# Mutations in an antibody Fv designed against a Colwelliaceae DUF2019 domain-containing protein

Target, a DUF2019 domain-containing protein (residues written without a prefix): MDDFIELADLHTATDYADKNSVKNANVVADKMSEIVNSLNSSTEVEKYLSLLTHPNAGSWVAFLLADLSTISKKQKDLCIKKVKSIADGDDVNSFGAQMWLSERGF

Starting Fv (prefixes H: for heavy and L: for light, each chain numbered sequentially): VH: EVQLVESGGGLVQPGGSLRLSCAASGFTLSKQLIHWVRQAPGKGLEWVAEFLSNLGRIYYADSVKGRFTISADTSKNTAYLQMNSLRAEDTAVYYCAREKKSYYYFVYEHIFEYWGQGTLVTVSS VL: DIQMTQSPSSLSASVGDRVTITCRASQSINYYVAWYQQKPGKAPKLLIYSNFNLQSGVPSRFSGSRSGTDFTLTISSLQPEDFATYYCQQASRRPATFGQGTKVEIK

Folding the sequences together gives this model.
């Protein structure tokens, strides 16, 4: 779980003027996805849901956990609520959240 | 193949109304962010409006707010731009455009990957 | 709104020349800029996105770069088919805003 937070912090530190930094941001995003896709129990998923309020990791947790085939309806609803909150704001991620919801019919 | 086809342009007097259509093929319009972008003769590009049908989210440029209305008919896979109270400064080629898909997860850009051919609106006495 | 100030407004160059077009954002917070090519009577065509990524089918002589709030489109060896007007566009904030355009004429 500390590895996930470190990856989210690294992604936040992307230098968009540096081509290699942007490439590394994509690698970091894929690593976060791999960690979430390795979760195989409701207990592990619940542990990661505690990060929904984390400043850098919260959006990643919401987007990635919501797509897990093993997530419960109640857990998924928490993730979708977070994504809707991001979509309604003026965050740098608000447009991506809007598109993510549209693609999934929310 | 993704295509966008605009229609409904023409000559109209100031204060008049006109409705533009954007017929989409090769994708489901209601799941994509659709834009209208205009270009006055000999001038640059100006964003006009966007519509995300599934969320009912609509945004207008200040220059057209209150006069233009964007909508869609999902059964026809078509977006519309209703233009009312037209002014001479609304004279332009009007393009509809679809955004490029998100690059990685929720990291997204406002990028116009697909454009129609445009339809000319002339507002003149 | 983020203003995009593009320079030069026009230029003339010979086939084979290196051409540089600059776009400056009014605020330092833009993540991404896109570049479009537009030929007379045609819709704009996306060339570059995410500051430096080539759109599919765009020749490798086109490149994009960024330094702070200054964004640059470079054509390394100008070809006759590159006669067009070029627009930058900030891609990170609503509303989308475009530079005024740069007309490139081939001599």
């Amino acid at each position: 779980m500390d590895d996930f937070i470190e990856l989210a912090d690294l992604h936040t530190a992307t230098d968009y003027a540096d081509k290699n930094s942007v490439k590394n941001a994509n690698v970091v995003a894929d690593k976060m996805s791999e960690i979430v896709n390795s979760l195989n129990s409701s207990t592990e998923v619940e542990k990661y849901l505690s990060l929904l309020t984390h400043p850098n990791a919260g959006s990643w947790v919401a987007f990635l956990l919501a797509d897990l085939s093993t997530i419960s309806k109640k857990q998924k609803d928490l993730c979708i609520k977070k994504v809707k909150s991001i979509a309604d704001g003026d965050d740098v991620n608000s447009f991506g959240a809007q598109m993510w919801l549209s693609e999934r019919g929310f | 193949e993704v295509q966008l086809v605009e229609s409904g342009g023409g000559l109209v007097q100031p204060g008049g109304s006109l409705r533009l259509s954007c017929a989409a093929s090769g994708f489901t319009l209601s799941k994509q962010l659709i834009h209208w972008v205009r270009q006055a003769p000999g001038k640059g590009l100006e964003w006009v409006a966007e519509f995300l049908s599934n969320l009912g989210r609509i945004y207008y440029a200040d220059s057209v707010k209150g006069r233009f209305t964007i909508s869609a008919d999902t059964s026809k896979n078509t977006a519309y731009l209703q233009m009312n109270s037209l002014r001479a400064e609304d004279t332009a080629v009007y393009y509809c455009a679809r955004e490029k898909k998100s690059y990685y997860y929720f990291v997204y850009e406002h990028i116009f990957e697909y454009w129609g051919q445009g339809t000319l609106v002339t507002v003149s006495s | 709104d983020i203003q995009m100030t593009q320079s030069p407004s026009s230029l003339s160059a010979s086939v084979g020349d290196r051409v540089t077009i600059t776009c400056r954002a009014s605020q330092s917070i833009n993540y991404y800029v896109a570049w479009y090519q537009q030929k007379p009577g045609k819709a704009p065509k996306l060339l570059i996105y995410s500051n430096f990524n080539l759109q599919s089918g765009v020749p490798s002589r086109f490149s994009g770069s960024r330094s702070g709030t200054d964004f640059t489109l470079t054509i390394s060896s100008l070809q006759p088919e590159d006669f067009a007007t070029y627009y930058c566009q900030q891609a990170s904030r609503r509303p989308a805003t475009f530079g005024q355009g740069t007309k490139v004429e081939i001599k």

All structures and effects described here come from computational prediction, and none is measured.

## Round 1: H:p.Tyr108Ala and H:p.Glu109Asp

In CDR-H3, H:Tyr108 lies against the target's Phe95, Gly96 and Met99, while H:Glu109 grazes Phe95. Shortening both is predicted to reduce affinity relative to the parent, which is retained. H:Ala108 only brushes Val92 and Gly96, and H:Asp109 makes no lasting contact. Losing the ring's nonpolar surface is a plausible cause, although the mutations are not separated.

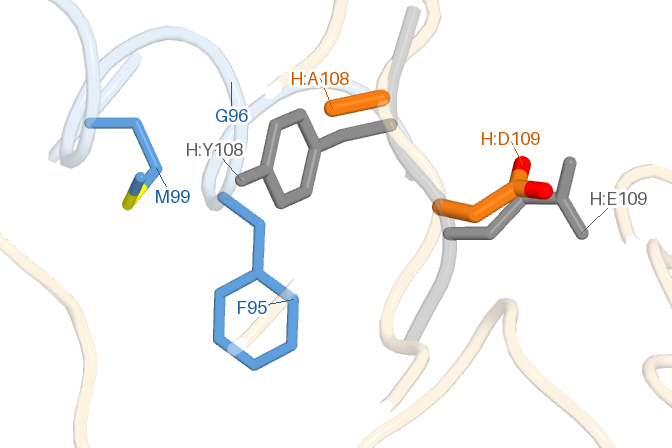
H:p.Tyr108Ala and H:p.Glu109Asp beside Phe95, Gly96 and Met99, with old side chains gray, new ones orange and target residues blue. Here and below, any dashes link polar atoms that lie close in one sampled model; the discussion ignores those that don't recur across predictions.

## Round 2: H:p.Leu52Ala

H:Leu52, in CDR-H2, rests on the helical residues Gln98 and Ser102. Alanine here weakens the modelled interaction and is discarded. The variant cannot be placed reliably on the target, which suggests that leucine's bulk helps seat this loop.

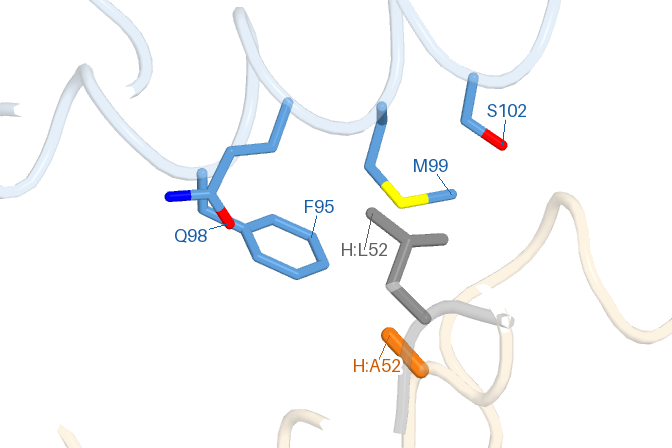
H:p.Leu52Ala with Phe95, Gln98, Met99 and Ser102.

## Round 3: H:p.Tyr104Met and L:p.Asn51Ile

H:Tyr104 (CDR-H3) contacts Asn26 and Asp30, and L:Asn51 (CDR-L2) hydrogen-bonds to the Tyr16 backbone. The predicted verdict is much worse binding, so the parent stands. No dependable pose emerges. Both replacements remove polar groups, and either could be responsible.

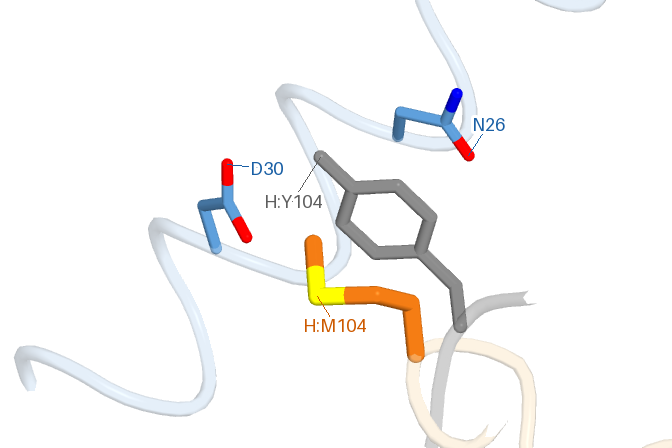
H:p.Tyr104Met with Asn26 and Asp30.

## Round 4: H:p.Gln32Tyr and H:p.Arg57Lys

H:Gln32 (CDR-H1) has no stable target contact, whereas H:Arg57 (CDR-H2) forms a salt bridge with Asp88 and touches Gln98. The pair is predicted to enhance affinity, and the variant becomes the parent. H:Lys57 keeps only the salt bridge, and H:Tyr32 also lacks a steady partner. Elsewhere, H:Tyr103 gains a hydrogen bond to Glu103, and H:Val107 and the H:Tyr108 backbone engage Val92, so the benefit may be indirect.

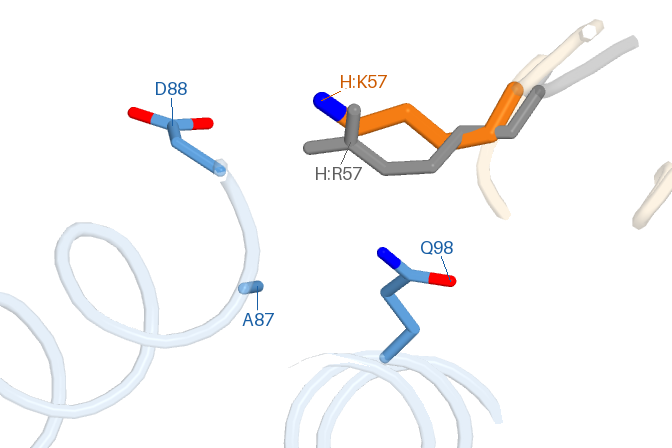
H:p.Arg57Lys with Ala87, Asp88 and Gln98.

## Round 5: H:p.Leu52Val and L:p.Tyr31Ser

H:Leu52 now meets Gln98, Met99 and Ser102, and L:Tyr31 (CDR-L1) lies against Tyr16 and Val92. The smaller residues weaken the computed interaction and are not kept. H:Val52 loses steady contact, L:Ser31 only grazes Tyr16, and L:Arg94 loses its interactions with Asp90, including a salt bridge. Valine, like alanine, is probably too short to reach the helix, though the serine may contribute.

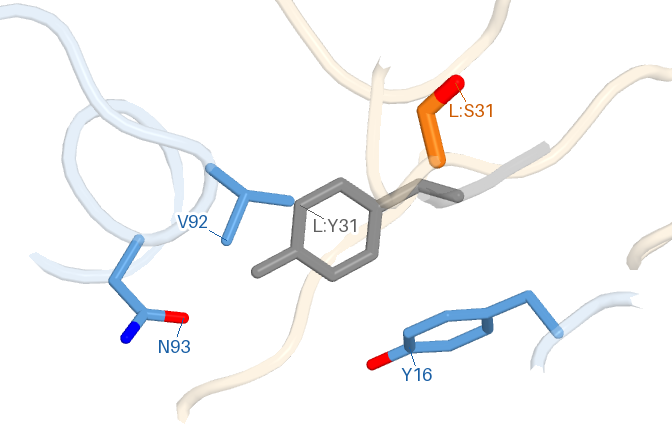
L:p.Tyr31Ser with Tyr16, Val92 and Asn93.

## Round 6: H:p.Tyr104Ser and H:p.Tyr105Leu

Both CDR-H3 tyrosines contact Ala29 and hydrogen-bond to Asp30. H:Tyr104 also reaches Asn26, and H:Tyr105 reaches Ser33, Trp60 and Leu64. Predicted binding worsens sharply, and the parent is unchanged. The variant's pose is uncertain, but removing two large rings with hydrogen-bonding tips plausibly strips away much of the loop's grip.

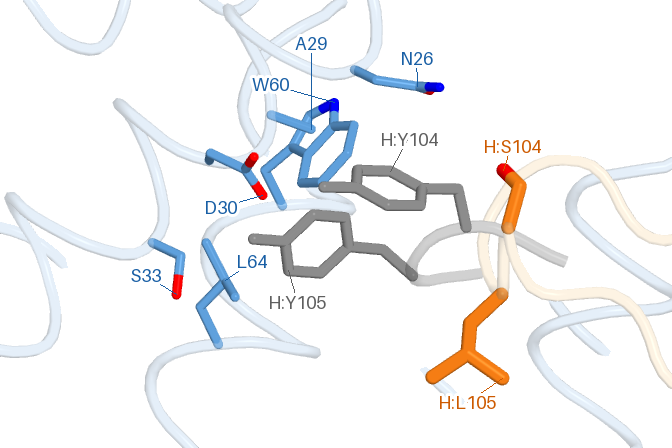
H:p.Tyr104Ser and H:p.Tyr105Leu superimposed on the parent's pose, with Asn26, Ala29, Asp30, Ser33, Trp60 and Leu64.

## Round 7: H:p.Phe106His and H:p.His110Arg

In CDR-H3, H:Phe106 sits among Ser59, Trp60, Phe63, Asn93 and Gly96, and H:His110 touches Phe95. These mutations are expected to enhance affinity and are carried forward. H:His106 retains Trp60, Phe63 and Asn93, while H:Arg110 keeps Phe95 and adds a hydrogen bond to Gln98. That bond may help, as may a polar ring in a partly polar pocket.

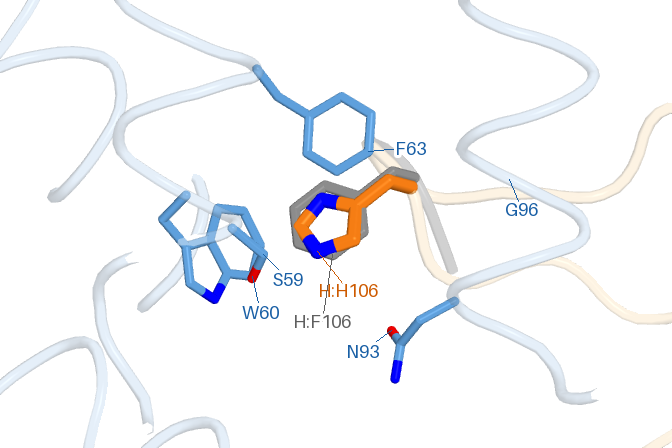
H:p.Phe106His with Ser59, Trp60, Phe63, Asn93 and Gly96.

## Round 8: L:p.Tyr31Leu and L:p.Ser92Val

L:Tyr31 spans Tyr16 and Val92, and L:Ser92 (CDR-L3) shares a backbone hydrogen bond with the target's Val92. This combination weakens the predicted interaction and is dropped. L:Leu31 reaches only Tyr16, while L:Val92 keeps the backbone bond and adds packing against Val92. The added packing may not replace the tyrosine's, but neither mutation is tested alone.

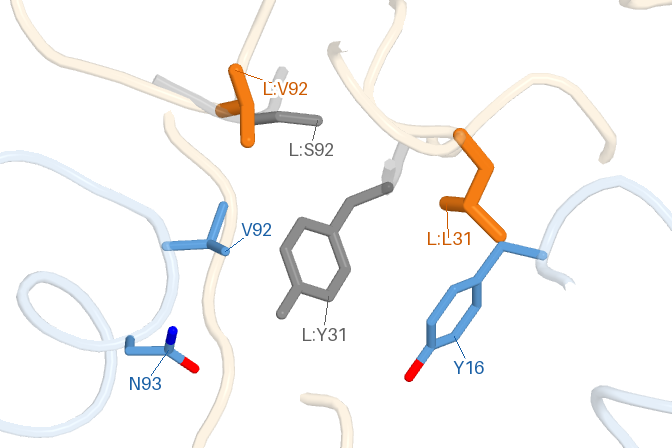
L:p.Tyr31Leu and L:p.Ser92Val with the target's Tyr16, Val92 and Asn93.

## Round 9: H:p.Val107Asp

H:Val107, in CDR-H3, makes a nonpolar contact with Val92. The computed verdict on aspartate is improved binding, and it joins the parent. H:Asp107 lies against Tyr16 and hydrogen-bonds to it. Nearby, H:Tyr105 exchanges its Ala29 contact and Asp30 hydrogen bond for packing against Phe63 and Gly96. A carboxylate suits a tyrosine hydroxyl, so the gain may reflect this pairing, the neighboring shift, or both.

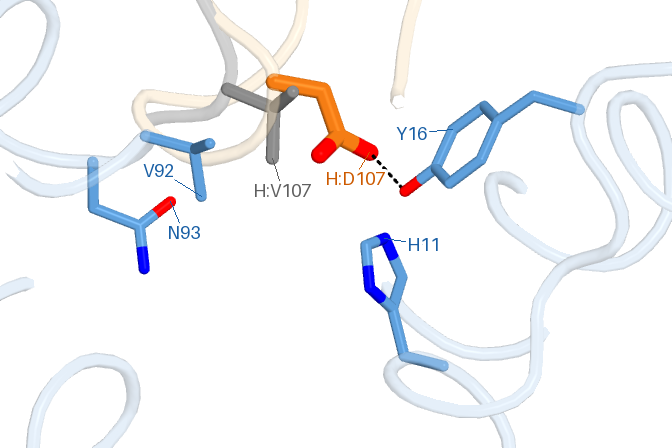
H:p.Val107Asp with His11, Tyr16, Val92 and Asn93.

## Round 10: L:p.Tyr32Trp and L:p.Ala91Trp

L:Tyr32 (CDR-L1) contacts Tyr16 and Val22, while L:Ala91 (CDR-L3) has no consistent partner. The two tryptophans are predicted to reduce affinity greatly and are discarded. Both settle against Val92, leaving L:Trp32 without the tyrosine's contacts. H:Asp107 also loses Tyr16, and H:Leu55 loses Ser102. The added bulk probably disturbs the arrangement around Tyr16.

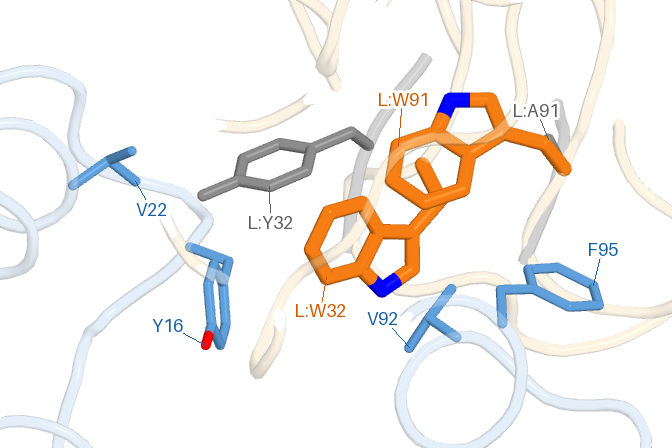
L:p.Tyr32Trp and L:p.Ala91Trp with Tyr16, Val22, Val92 and Phe95.

## Round 11: L:p.Asn30Tyr and L:p.Phe52Trp

L:Asn30 (CDR-L1) skims Tyr16, and L:Phe52 (CDR-L2) covers Ala17, Asp18, Lys19 and Val22. The larger residues strengthen the modelled interaction, and both are kept. L:Tyr30 rests on Tyr16 and Val92, and L:Trp52 retains the phenylalanine's partners. The H:Ser30 and H:Lys31 backbones gain hydrogen bonds to Ser102, although H:Asp107 loses its bond to Tyr16 and H:Lys101 its salt bridge to Glu103. Broader aromatic coverage plausibly outweighs these losses.

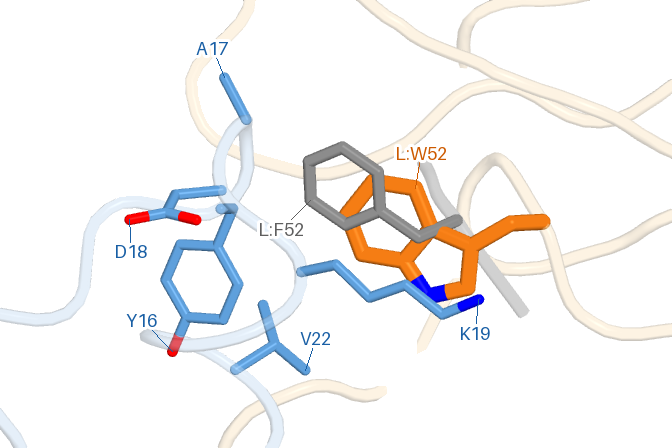
L:p.Phe52Trp with Tyr16, Ala17, Asp18, Lys19 and Val22.

## Round 12: H:p.His106Phe and H:p.Arg110His

In this parent, H:His106 hydrogen-bonds to Ser59 and Trp60 and also contacts Phe63 and Asn93, while H:Arg110 lies on Phe95. With both starting residues restored, predicted binding is much worse, so the parent stays. H:Phe106 occupies the pocket without those hydrogen bonds, H:His110 still meets Phe95, and the CDR-H1 bonds to Ser102 disappear. The lost polar contacts are a likely cause.

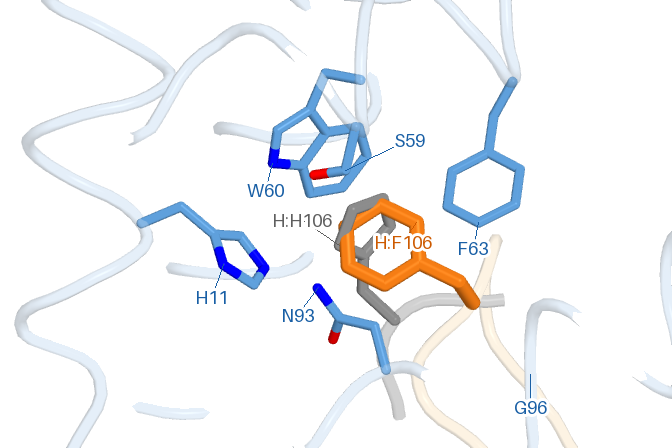
H:p.His106Phe with His11, Ser59, Trp60, Phe63, Asn93 and Gly96.

## Round 13: H:p.His106Phe

Here only H:His106, the hydrogen-bonding partner of Ser59 and Trp60, is replaced. Phenylalanine is predicted to reduce affinity greatly and is not adopted. It touches Trp60, Phe63 and Asn93 but forms neither bond, and H:Tyr105 loses Phe63, Gly96 and Trp100. New contacts from H:Lys101 and H:Tyr103 to Glu103 do not compensate. This isolates the histidine's importance, which probably lies in its ring nitrogens.

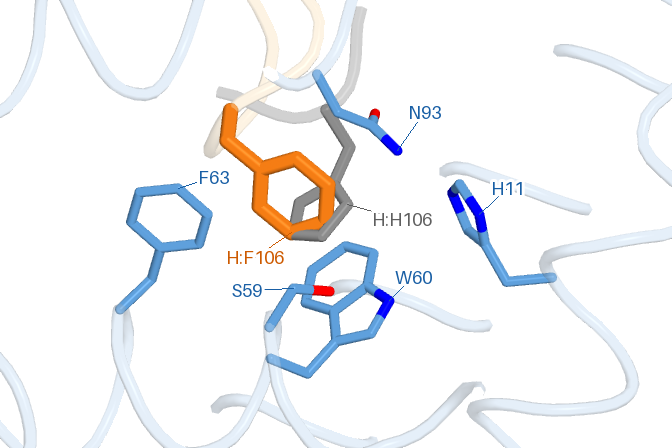
H:p.His106Phe with His11, Ser59, Trp60, Phe63 and Asn93.

## Round 14: L:p.Tyr30Phe and L:p.Asn51Gln

L:Tyr30 contacts Tyr16 and Val92, and L:Asn51 bonds to the Tyr16 backbone. The two mutations markedly weaken the computed interaction and are dropped. L:Phe30 has no lasting contact, L:Gln51 merely brushes Tyr16, and CDR-H1 loses contacts with Ser102 and Phe95. The backbone bond may require asparagine's exact length, and losing it would also fit round 3, but the missing tyrosine hydroxyl could matter too.

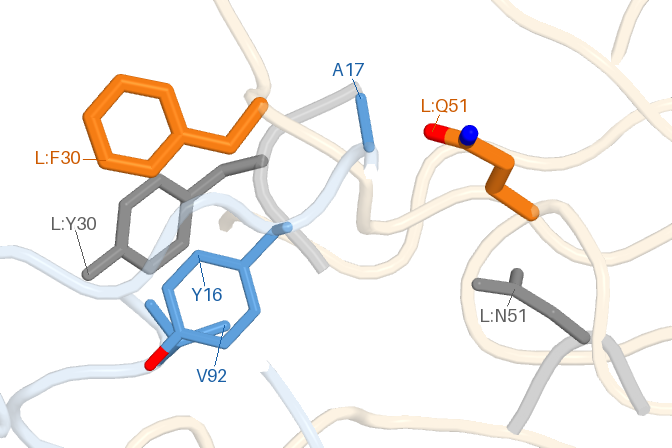
L:p.Tyr30Phe and L:p.Asn51Gln with Tyr16, Ala17 and Val92.

## Round 15: H:p.Tyr103Arg

H:Tyr103, in CDR-H3, makes only marginal contact with Asp30. Predicted binding holds about steady with arginine, and the parent is retained. H:Arg103 forms a salt bridge with Asp30, while H:Tyr108 loses its hydrogen bond to Glu103. These changes may cancel, or the bridge may barely repay the cost of stripping water from its charges.

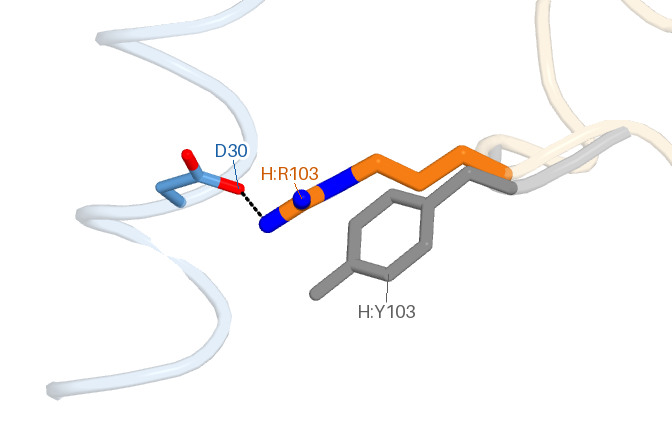
H:p.Tyr103Arg with Asp30.

## Round 16: H:p.Tyr108Trp and L:p.Tyr31Asn

H:Tyr108 covers Phe95, Gly96 and Met99 and bonds to Glu103. L:Tyr31 touches Tyr16 and bonds to the Val92 backbone. The pair is predicted roughly to preserve affinity and is not carried forward. H:Trp108 covers the same patch without the Glu103 bond, and L:Asn31 only grazes Tyr16 and Val22. CDR-H1 loses contacts, but H:Asp107 regains its Tyr16 bond, and L:Tyr32 and L:Ser92 engage Val92. Retained aromatic packing and these gains may offset the losses.

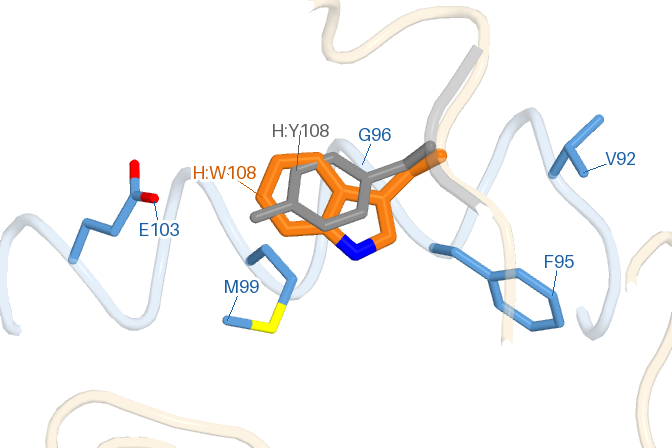
H:p.Tyr108Trp with Val92, Phe95, Gly96, Met99 and Glu103.

## The combined mutations

The best design is the parent established in round 11. It carries H:p.Gln32Tyr, H:p.Arg57Lys, H:p.Phe106His, H:p.Val107Asp, H:p.His110Arg, L:p.Asn30Tyr and L:p.Phe52Trp. Its predicted binding is far better than that of the starting Fv, and its interface is modelled with confidence.

Final Fv: VH: EVQLVESGGGLVQPGGSLRLSCAASGFTLSKYLIHWVRQAPGKGLEWVAEFLSNLGKIYYADSVKGRFTISADTSKNTAYLQMNSLRAEDTAVYYCAREKKSYYYHDYERIFEYWGQGTLVTVSS VL: DIQMTQSPSSLSASVGDRVTITCRASQSIYYYVAWYQQKPGKAPKLLIYSNWNLQSGVPSRFSGSRSGTDFTLTISSLQPEDFATYYCQQASRRPATFGQGTKVEIK

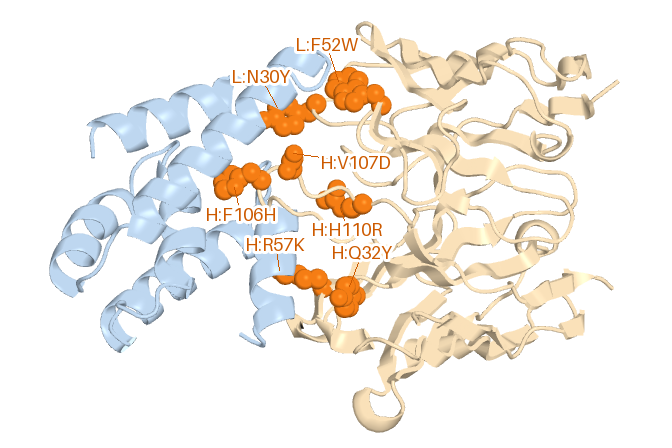
The final complex, with the target pale blue, the binder pale orange and side chains that differ from the start as orange spheres.

## What the predictions favor against this target

In CDR-H3, the predictions favor rings that both pack and hydrogen-bond. The clearest case is H:His106, facing Ser59 and Trp60, and a single mutation also supports aspartate over valine at H:107. Paired mutations suggest keeping H:Tyr104 against Asp30, H:Tyr105 beside it, and a large aromatic at H:108 over Phe95, Gly96 and Met99. In CDR-H2, leucine is favored at H:52 for reaching the helix at Gln98 and Ser102, and either lysine or arginine at H:57 can pair with Asp88.

For the light chain, the favored arrangement surrounds the target's stretch from Tyr16 to Val22 with L:Tyr30, L:Tyr32 and L:Trp52, while L:Asn51 bonds to the backbone. These preferences all rest on paired mutations, and L:Tyr31 appears replaceable in at least one setting.

The predictions argue against shortening H:Leu52 or putting phenylalanine at H:106. With less certainty about individual residues, they also disfavor replacing L:Asn51, removing the contacting CDR-H3 rings, and placing tryptophans at both L:32 and L:91. An extra salt bridge from H:103 to Asp30 brings no evident gain.